Student: How does an antibody grip a surface made mostly of loops, where acidic and basic side chains are mixed and a charge that suits one residue may repel its neighbour? That is the problem at this site on a pentapeptide repeat-containing protein from Actinomycetes.

The target is: MIDLPGATRKSFAGLDLRHATLDRRFFKLCDFRGADLRGASLRGVSFGGCDLREADLRDTDLSYATFGPVRTHDPSFGRTDVTGALWQGAVLRGVTAEDVVGWPHEAAM

The starting antibody Fv is: VH: QVQLQESGPGLVKPSETLSLTCAVSGYSISRGVAWGWIRQPPGKGLEWIGSILSGGSTDYNPSLKSRVTISVDTSKNQFSLKLSSVTAADTAVYYCAGISRGKTAFENWGQGTLVTVSS VL: QSVLTQPPSVSAAPGQKVTISCSGSSSNVDWDPVSWYQQLPGTAPKLLIYDSNKRPSGIPDRFSGSKSGTSATLGITGLQTGDEADYYCGTFLYKGLTVFGGGTKLEIK

Computed backbone of the complex, before any changes:
């Protein structure tokens, strides 16, 4: 129902994005703090340097999504942060996570 | 109708800790995006102190961060500020404020409380 | 080290139009959402504009916001004596930092 184009430096903080279709969209330096993404389709989405702190990612399809840094003048500024996000029921097949703050169930590479 | 109300001592001695509480009514803190503290010295502009998300994640003004603690108690629907080692420079009106869903700004403000740092 | 620069004061007569500028340093206003706040004497700030150009419910359309390059502008038309106040811009950075401009005093002659 909700279909968002990719974005750079936009805020979606706290928005109701349940069941949105964001497949293959690119988000760079975007603010998703506290966003409700439950049940969203996020297949192949790219989160570059995004603030996802306390976002609700439960029951999302994140198959082949990318979470990673972007280059900025301030290196601490360009990391994706998922601290406090909710993940129960998320499909994570093929997800790439690089240099992500707060990544759940982090495994040694 | 979201209402925010600051409370705490209006007078604090130098070197002590300034402690304020913001009570939120008409709205659950956990439904908000972020909850913040902003101060304004008499006759001067606004200075953001810091903010907290309902799950406890914080962001602090770098110029103050060594002295600031912001915390949230969702069961009491309150959030708080502690500013340690105060001096006269910390005399200001202190506001609590909240960011509503879908907005990139502090929409709901308390009325403010003056805190004076004096012997 | 983000700094938002506003003129210290502006003045205009009732019924006229005024603009108040908010200029960022070299790095951020073009990208970050800008907010505007009105502070009537002795009162708390009141949100006038969020997301650079949107009005919350209850704010009349004679208040407008725009952003171009590293500069944001608050426009007020149909000036009334009750508009005499201090006006602050603010940014809401994706990494959680908030910066306010120094404030502009609007005098109504």
């Amino acid at each position: 129902m909700i279909d968002l184009p990719g974005a750079t430096r936009k805020s979606f903080a706290g928005l109701d994005l349940r069941h949105a279709t964001l497949d293959r969209r690119f988000f760079k330096l975007c603010d998703f703090r506290g966003a409700d993404l439950r049940g969203a389709s996020l297949r192949g989405v790219s989160f570059g340097g995004c603030d996802l702190r306390e976002a609700d990612l439960r029951d999302t399809d994140l198959s082949y999504a990318t979470f990673g840094p972007v280059r900025t003048h301030d290196p601490s500024f360009g990391r994706t942060d998922v601290t406090g996000a909710l993940w129960q029921g998320a499909v994570l097949r093929g997800v790439t996570a690089e240099d992500v703050v707060g990544w759940p169930h982090e495994a040694a590479m | 109708q979201v209402q925010l109300q600051e409370s705490g001592p209006g007078l604090v001695k130098p070197s002590e800790t300034l402690s304020l509480t913001c009570a939120v009514s008409g709205y659950s803190i956990s439904r908000g995006v972020a909850w913040g503290w902003i101060r304004q010295p008499p006759g001067k502009g606004l200075e953001w102190i810091g903010s907290i998300l309902s799950g406890g994640s914080t962001d602090y003004n770098p110029s103050l961060k060594s002295r600031v603690t912001i915390s949230v108690d969702t069961s009491k629907n309150q959030f708080s500020l502690k500013l340690s080692s105060v001096t006269a420079a910390d005399t200001a009106v202190y506001y609590c404020a909240g960011i509503s869903r879908g907005k990139t700004a502090f929409e709901n403000w308390g009325q403010g409380t003056l805190v004076t740092v004096s012997s | 080290q983000s700094v938002l620069t506003q003129p210290p004061s502006v003045s205009a007569a009732p019924g006229q139009k005024v603009t108040i500028s908010c200029s960022g340093s070299s790095s951020n206003v073009d990208w970050d959402p800008v907010s505007w706040y009105q502070q009537l004497p002795g009162t708390a700030p009141k949100l006038l504009i969020y997301d650079s150009n949107k009005r919350p419910s209850g704010i009349p359309d004679r208040f407008s916001g725009s952003k171009s390059g590293t500069s944001a502008t608050l426009g007020i038309t149909g000036l009334q004596t009750g508009d005499e106040a201090d006006y602050y811009c603010g940014t809401f950075l994706y990494k959680g930092l908030t910066v306010f401009g120094g404030g502009t005093k609007l005098e109504i002659k």

Tutor: Every structure and outcome here is computed, with binding judged from predicted complexes rather than measured. Numbering is sequential along each chain. Initially, heavy CDR-H2 meets target R33, R53 and E54, while CDR-H3 lies against target A13 and G14. Light CDR-L1 meets target R9, and CDR-L3 touches target L29 and F77. Each round builds on the incumbent, the best design so far.

Student: What comes of heavy G55R with light W31Q?

Tutor: The modelled interface improves, and both substitutions are kept. Heavy R55 retains glycine's backbone hydrogen bond to target E54, adds bonds to the backbone of target E54 and G84, and rests against target E54 and L86. Heavy S54 also gains a backbone bond to target E54. Light Q31 touches target R9 as tryptophan does. Arginine's reach is a plausible explanation, though the substitutions come together.

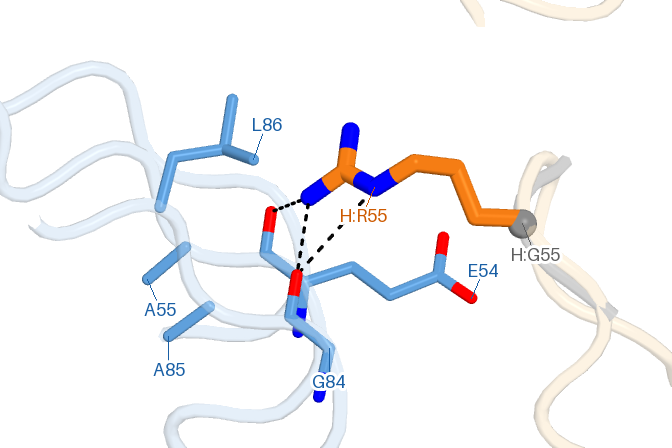
Heavy G55R near target E54, G84 and L86, with the old side chain gray, the new one orange and target residues blue. In every panel, a dashed line is a polar contact in that particular model; the discussion ignores those that don't recur across predictions.

Student: And heavy S57T with light G96K?

Tutor: This is expected to be a stronger binder and becomes the incumbent. Heavy T57 preserves serine's hydrogen bonds to target E54 and, with its extra methyl, also touches target R53. Light K96 replaces a glycine that only grazes the target and forms a salt bridge with target D81, despite lying against the positive target R53. Light K95 also pairs with target D74. Either substitution could be responsible.

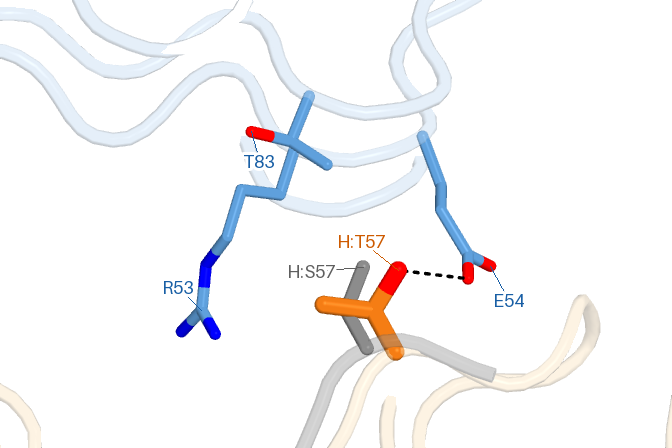
Heavy S57T beside target R53, E54 and T83.

Student: What about heavy V33M with light S27W?

Tutor: The modelled interface is essentially unchanged, so the incumbent stays. Heavy M33 reaches target R33 as well as A13. Light W27 keeps the backbone bond to target R9 and adds contacts with target T72, H73 and F77. The extra contact brings no evident benefit.

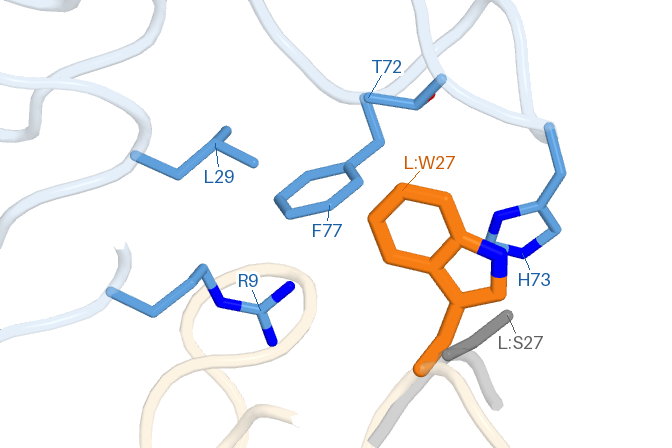
Light S27W with target R9, T72, H73 and F77.

Student: How does heavy V33Y with light Q31W fare?

Tutor: The modelled interface deteriorates. Heavy Y33 extends beyond target A13 to G14 and R33, while light W31 only brushes target R9, where glutamine sits snugly. The aromatic rings may fit poorly, but neither can be blamed alone.

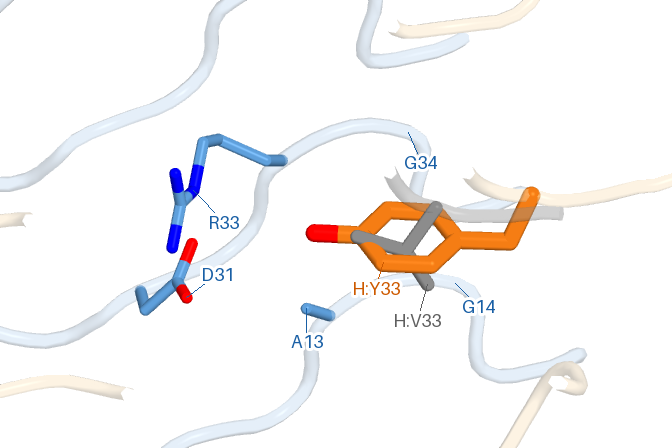
Heavy V33Y near target A13, G14 and R33.

Student: Suppose heavy G56P comes with light P33V?

Tutor: A much weaker binder is expected. Proline has no backbone NH to donate, and heavy position 56 loses its hydrogen bond to target E54. Light V33 gains contact with target R9, but light Q31 and D32 lose theirs, so both regions may suffer.

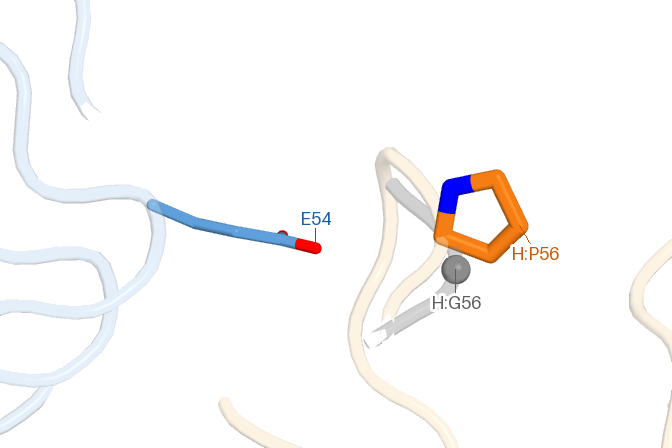
Heavy G56P beside target E54.

Student: What do heavy V33L and heavy S54T do?

Tutor: They leave the modelled interface about level and are not kept. Leucine adds contact with target R33 to that with A13. Threonine makes the same backbone bond to target E54 as serine, an interaction that needs no particular side chain.

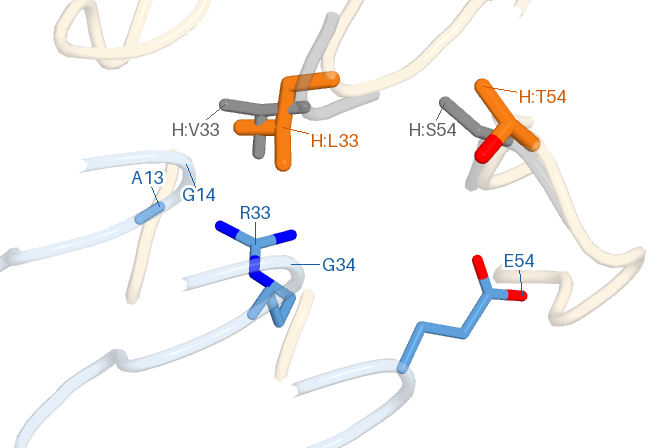
Heavy V33L and S54T with target A13, R33 and E54.

Student: And a round with heavy G56R and light L93K?

Tutor: That is expected to be a weaker binder. Heavy R56 keeps the backbone bond to target E54 without adding anything. Light L93 lies against target R9 and D31, whereas lysine finds no stable partner, and light K95 loses its salt bridge to target D74. Those losses may explain the decline.

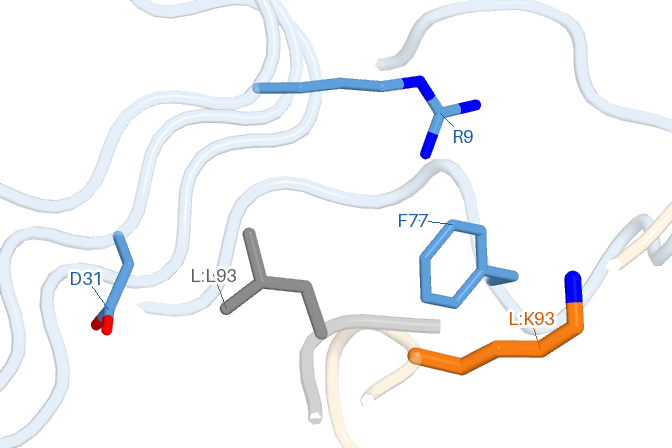
Light L93K near target R9, D31 and F77.

Student: What if heavy R55G and light Q31W restore the starting residues?

Tutor: The modelled interface deteriorates. Glycine gives up arginine's contacts with target G84 and L86, and heavy S54 loses its bond to target E54. Light position 31 touches target R9 either way, which suggests that the missing arginine matters more.

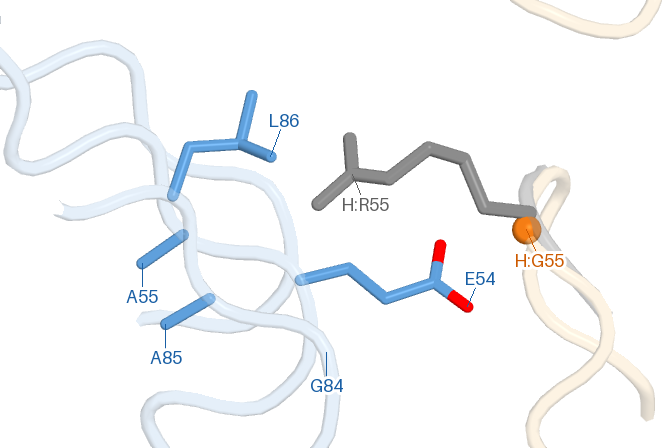
Heavy R55G with target E54, G84 and L86.

Student: How about heavy R55S with light K96G?

Tutor: Here the modelled interface deteriorates sharply, and the antibody shifts on the target. Serine hydrogen-bonds to target E54, but the backbone bonds from heavy positions 54 through 57 disappear. Light G96 cannot replace lysine's salt bridge to target D81. Losing two anchors together probably lets the complex slip.

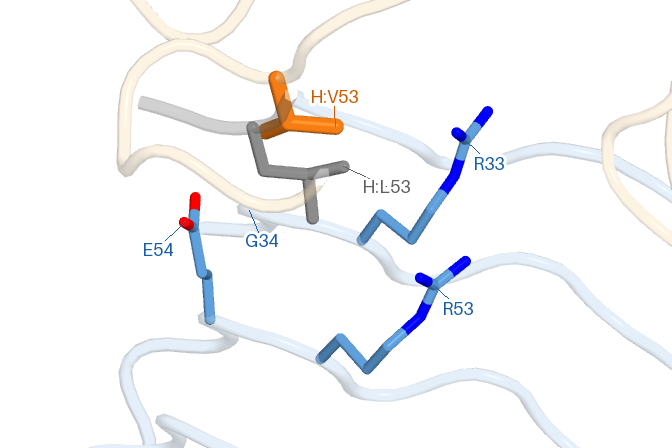
Heavy L53V near target R33, R53 and E54.

Student: Before going on, the round that precedes that one pairs heavy L53V with heavy G102E. How does it compare with the same incumbent?

Tutor: It is expected to be a far weaker binder. The shorter valine still touches target R33 and E54 but no longer reaches R53. Heavy E102 touches target L15, giving up glycine's backbone-to-backbone bond with target A13. Leucine's length and glycine's flexibility may both matter.

Student: And how does that differ from the chemistry of heavy R55S?

Tutor: Valine stays nonpolar like the leucine it replaces, whereas serine gives up both arginine's length and its charge.

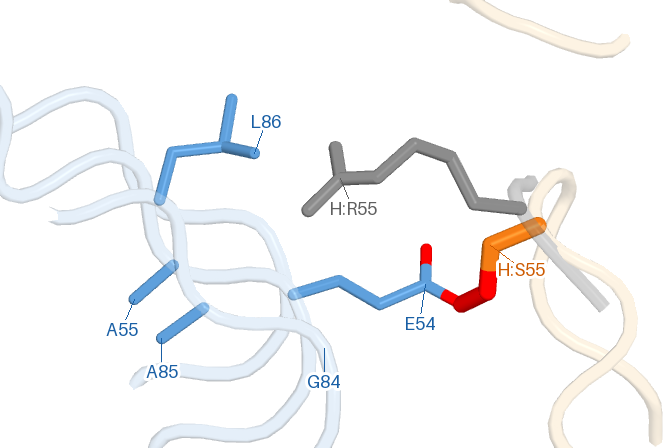
Heavy R55S with target E54, G84 and L86.

Student: What follows from heavy R55G with heavy T57S?

Tutor: A weaker binder is expected. Glycine retains only the backbone bond to target E54, and serine merely skims target R53 and E54, without threonine's hydrogen bonds. The smaller pair seems to hold CDR-H2 less firmly.

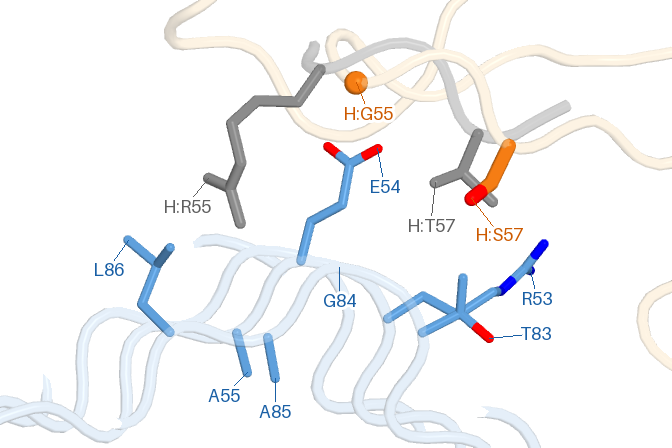
Heavy R55G and T57S near target R53, E54, G84 and L86.

Student: And heavy V33A with heavy R55Q?

Tutor: The modelled interface deteriorates. Alanine still touches target A13. Glutamine stays against target E54 but lacks arginine's bonds to the target backbone and its contact with target L86, suggesting that polarity alone is insufficient.

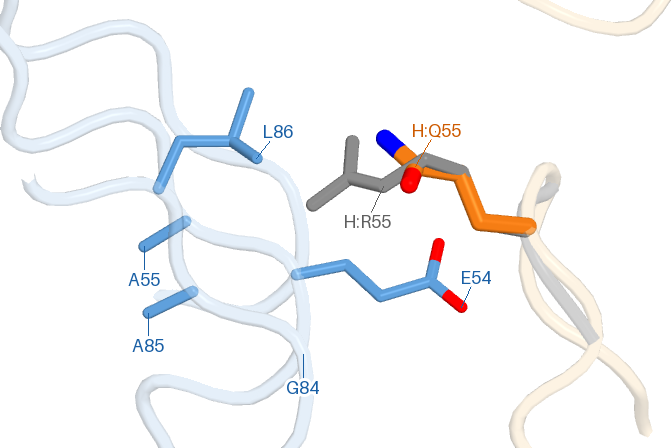
Heavy R55Q beside target E54, G84 and L86.

Student: What happens with heavy K103L and light D32E?

Tutor: The modelled interface holds roughly steady, and the incumbent remains. Heavy position 103 is peripheral with either residue. Light E32 loses aspartate's salt bridge to target R9 while light Q31 gains a hydrogen bond there, perhaps compensating.

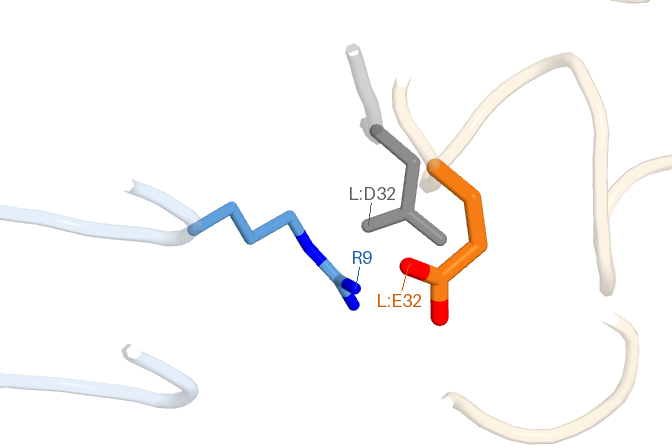
Light D32E with target R9.

Student: How do heavy A34R and heavy L53Y fare?

Tutor: The modelled interface deteriorates greatly, and the binding position shifts. Where alanine only grazes target R33, arginine brings a like charge close. Tyrosine bonds to target D31 but loses leucine's contacts with target R53 and E54. Repulsion and bulk are both plausible causes.

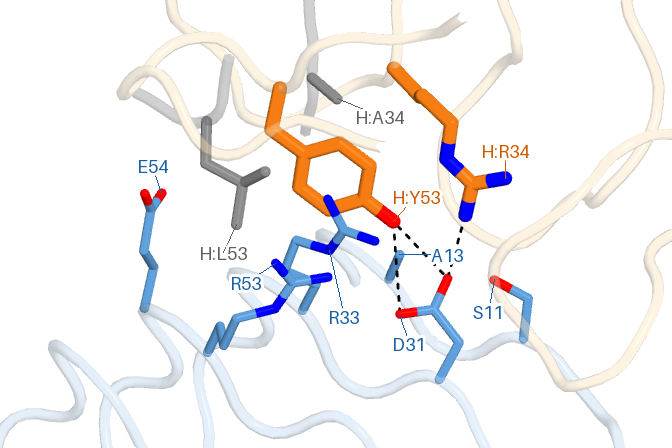
Heavy L53Y and A34R near target D31, R33, R53 and E54.

Student: What about heavy S54K with light F92R?

Tutor: This is expected to be a stronger binder, and both substitutions carry forward. Heavy K54 keeps the backbone bond to target E54. Light R92 forms a salt bridge with target D31, despite nearby target R33, where phenylalanine has no lasting contact. Light K95 gains contacts with target L29 and G49, while light Q31 and D32 release target R9. The new bridge may drive the gain, but it is not tested alone.

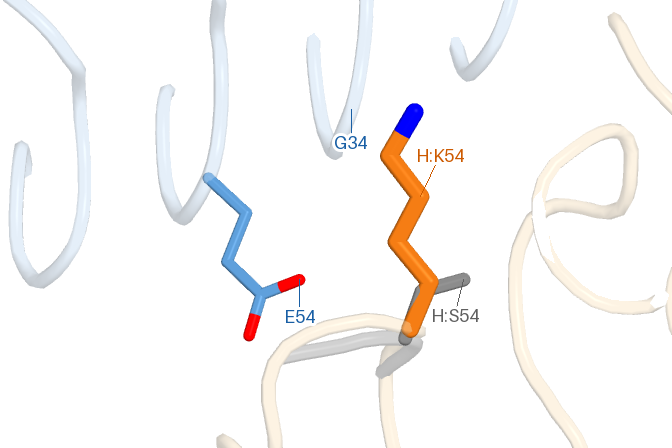
Heavy S54K beside target G34 and E54.

Student: And heavy L53P with heavy T57S?

Tutor: A far weaker binder is expected. No reliable arrangement of the complex emerges, so new contacts cannot be described. Proline may distort the loop where leucine and threonine meet target R53 and E54.

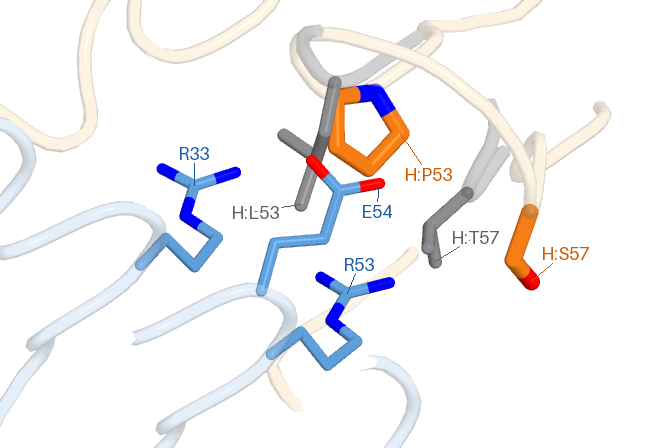
Heavy T57S and L53P with target R33, R53 and E54.

Student: What comes of heavy R55L with heavy R101T?

Tutor: The modelled interface deteriorates. Heavy T101 touches target G14 as arginine does. Heavy L55 stays against target E54 but loses target G84 and L86, which fits a need for a long side chain that donates hydrogen bonds.

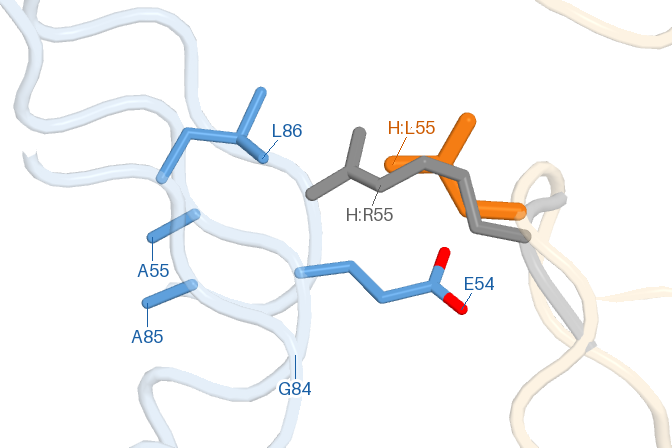
Heavy R55L near target E54, G84 and L86.

Student: Which design is best overall?

Tutor: The one carrying heavy S54K, G55R and S57T with light W31Q, F92R and G96K. It is expected to be a much stronger binder than the start, and its interface is confidently predicted.

Its sequence is: VH: QVQLQESGPGLVKPSETLSLTCAVSGYSISRGVAWGWIRQPPGKGLEWIGSILKRGTTDYNPSLKSRVTISVDTSKNQFSLKLSSVTAADTAVYYCAGISRGKTAFENWGQGTLVTVSS VL: QSVLTQPPSVSAAPGQKVTISCSGSSSNVDQDPVSWYQQLPGTAPKLLIYDSNKRPSGIPDRFSGSKSGTSATLGITGLQTGDEADYYCGTRLYKKLTVFGGGTKLEIK

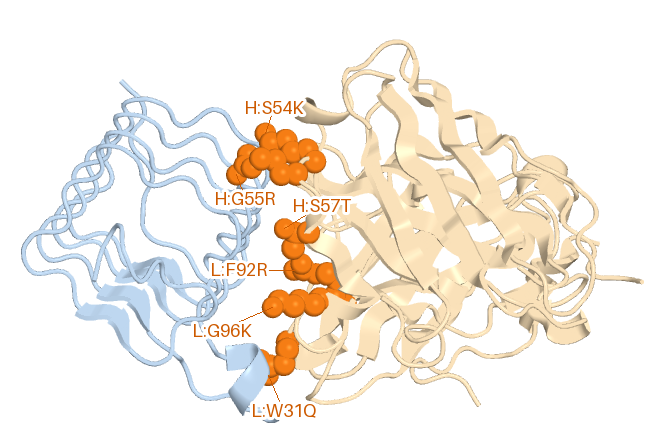
The whole final complex, with the target pale blue, the binder pale orange and side chains that differ from the start as orange spheres.

Student: So what does this target want from a binder?

Tutor: The predictions favor backbone hydrogen bonds from heavy positions 54 through 57 to target E54. Around these they favor leucine at heavy 53, arginine at heavy 55 reaching target G84 and L86, glycine at heavy 56 and threonine at heavy 57. Heavy D59 pairs with target R53, and heavy G102 bonds to the backbone of target A13. In the light chain, they favor positive side chains at 92 and 96 for target D31 and D81, with light Y94 and K95 against target F77.

Because the substitutions come in pairs, individual preferences remain inferences. Extra bulk at heavy 33 shows no benefit, and the salt bridge to target R9 appears dispensable. The predictions argue against proline in CDR-H2, replacing heavy L53 or R55, and placing a positive charge beside target R33 without an acidic partner.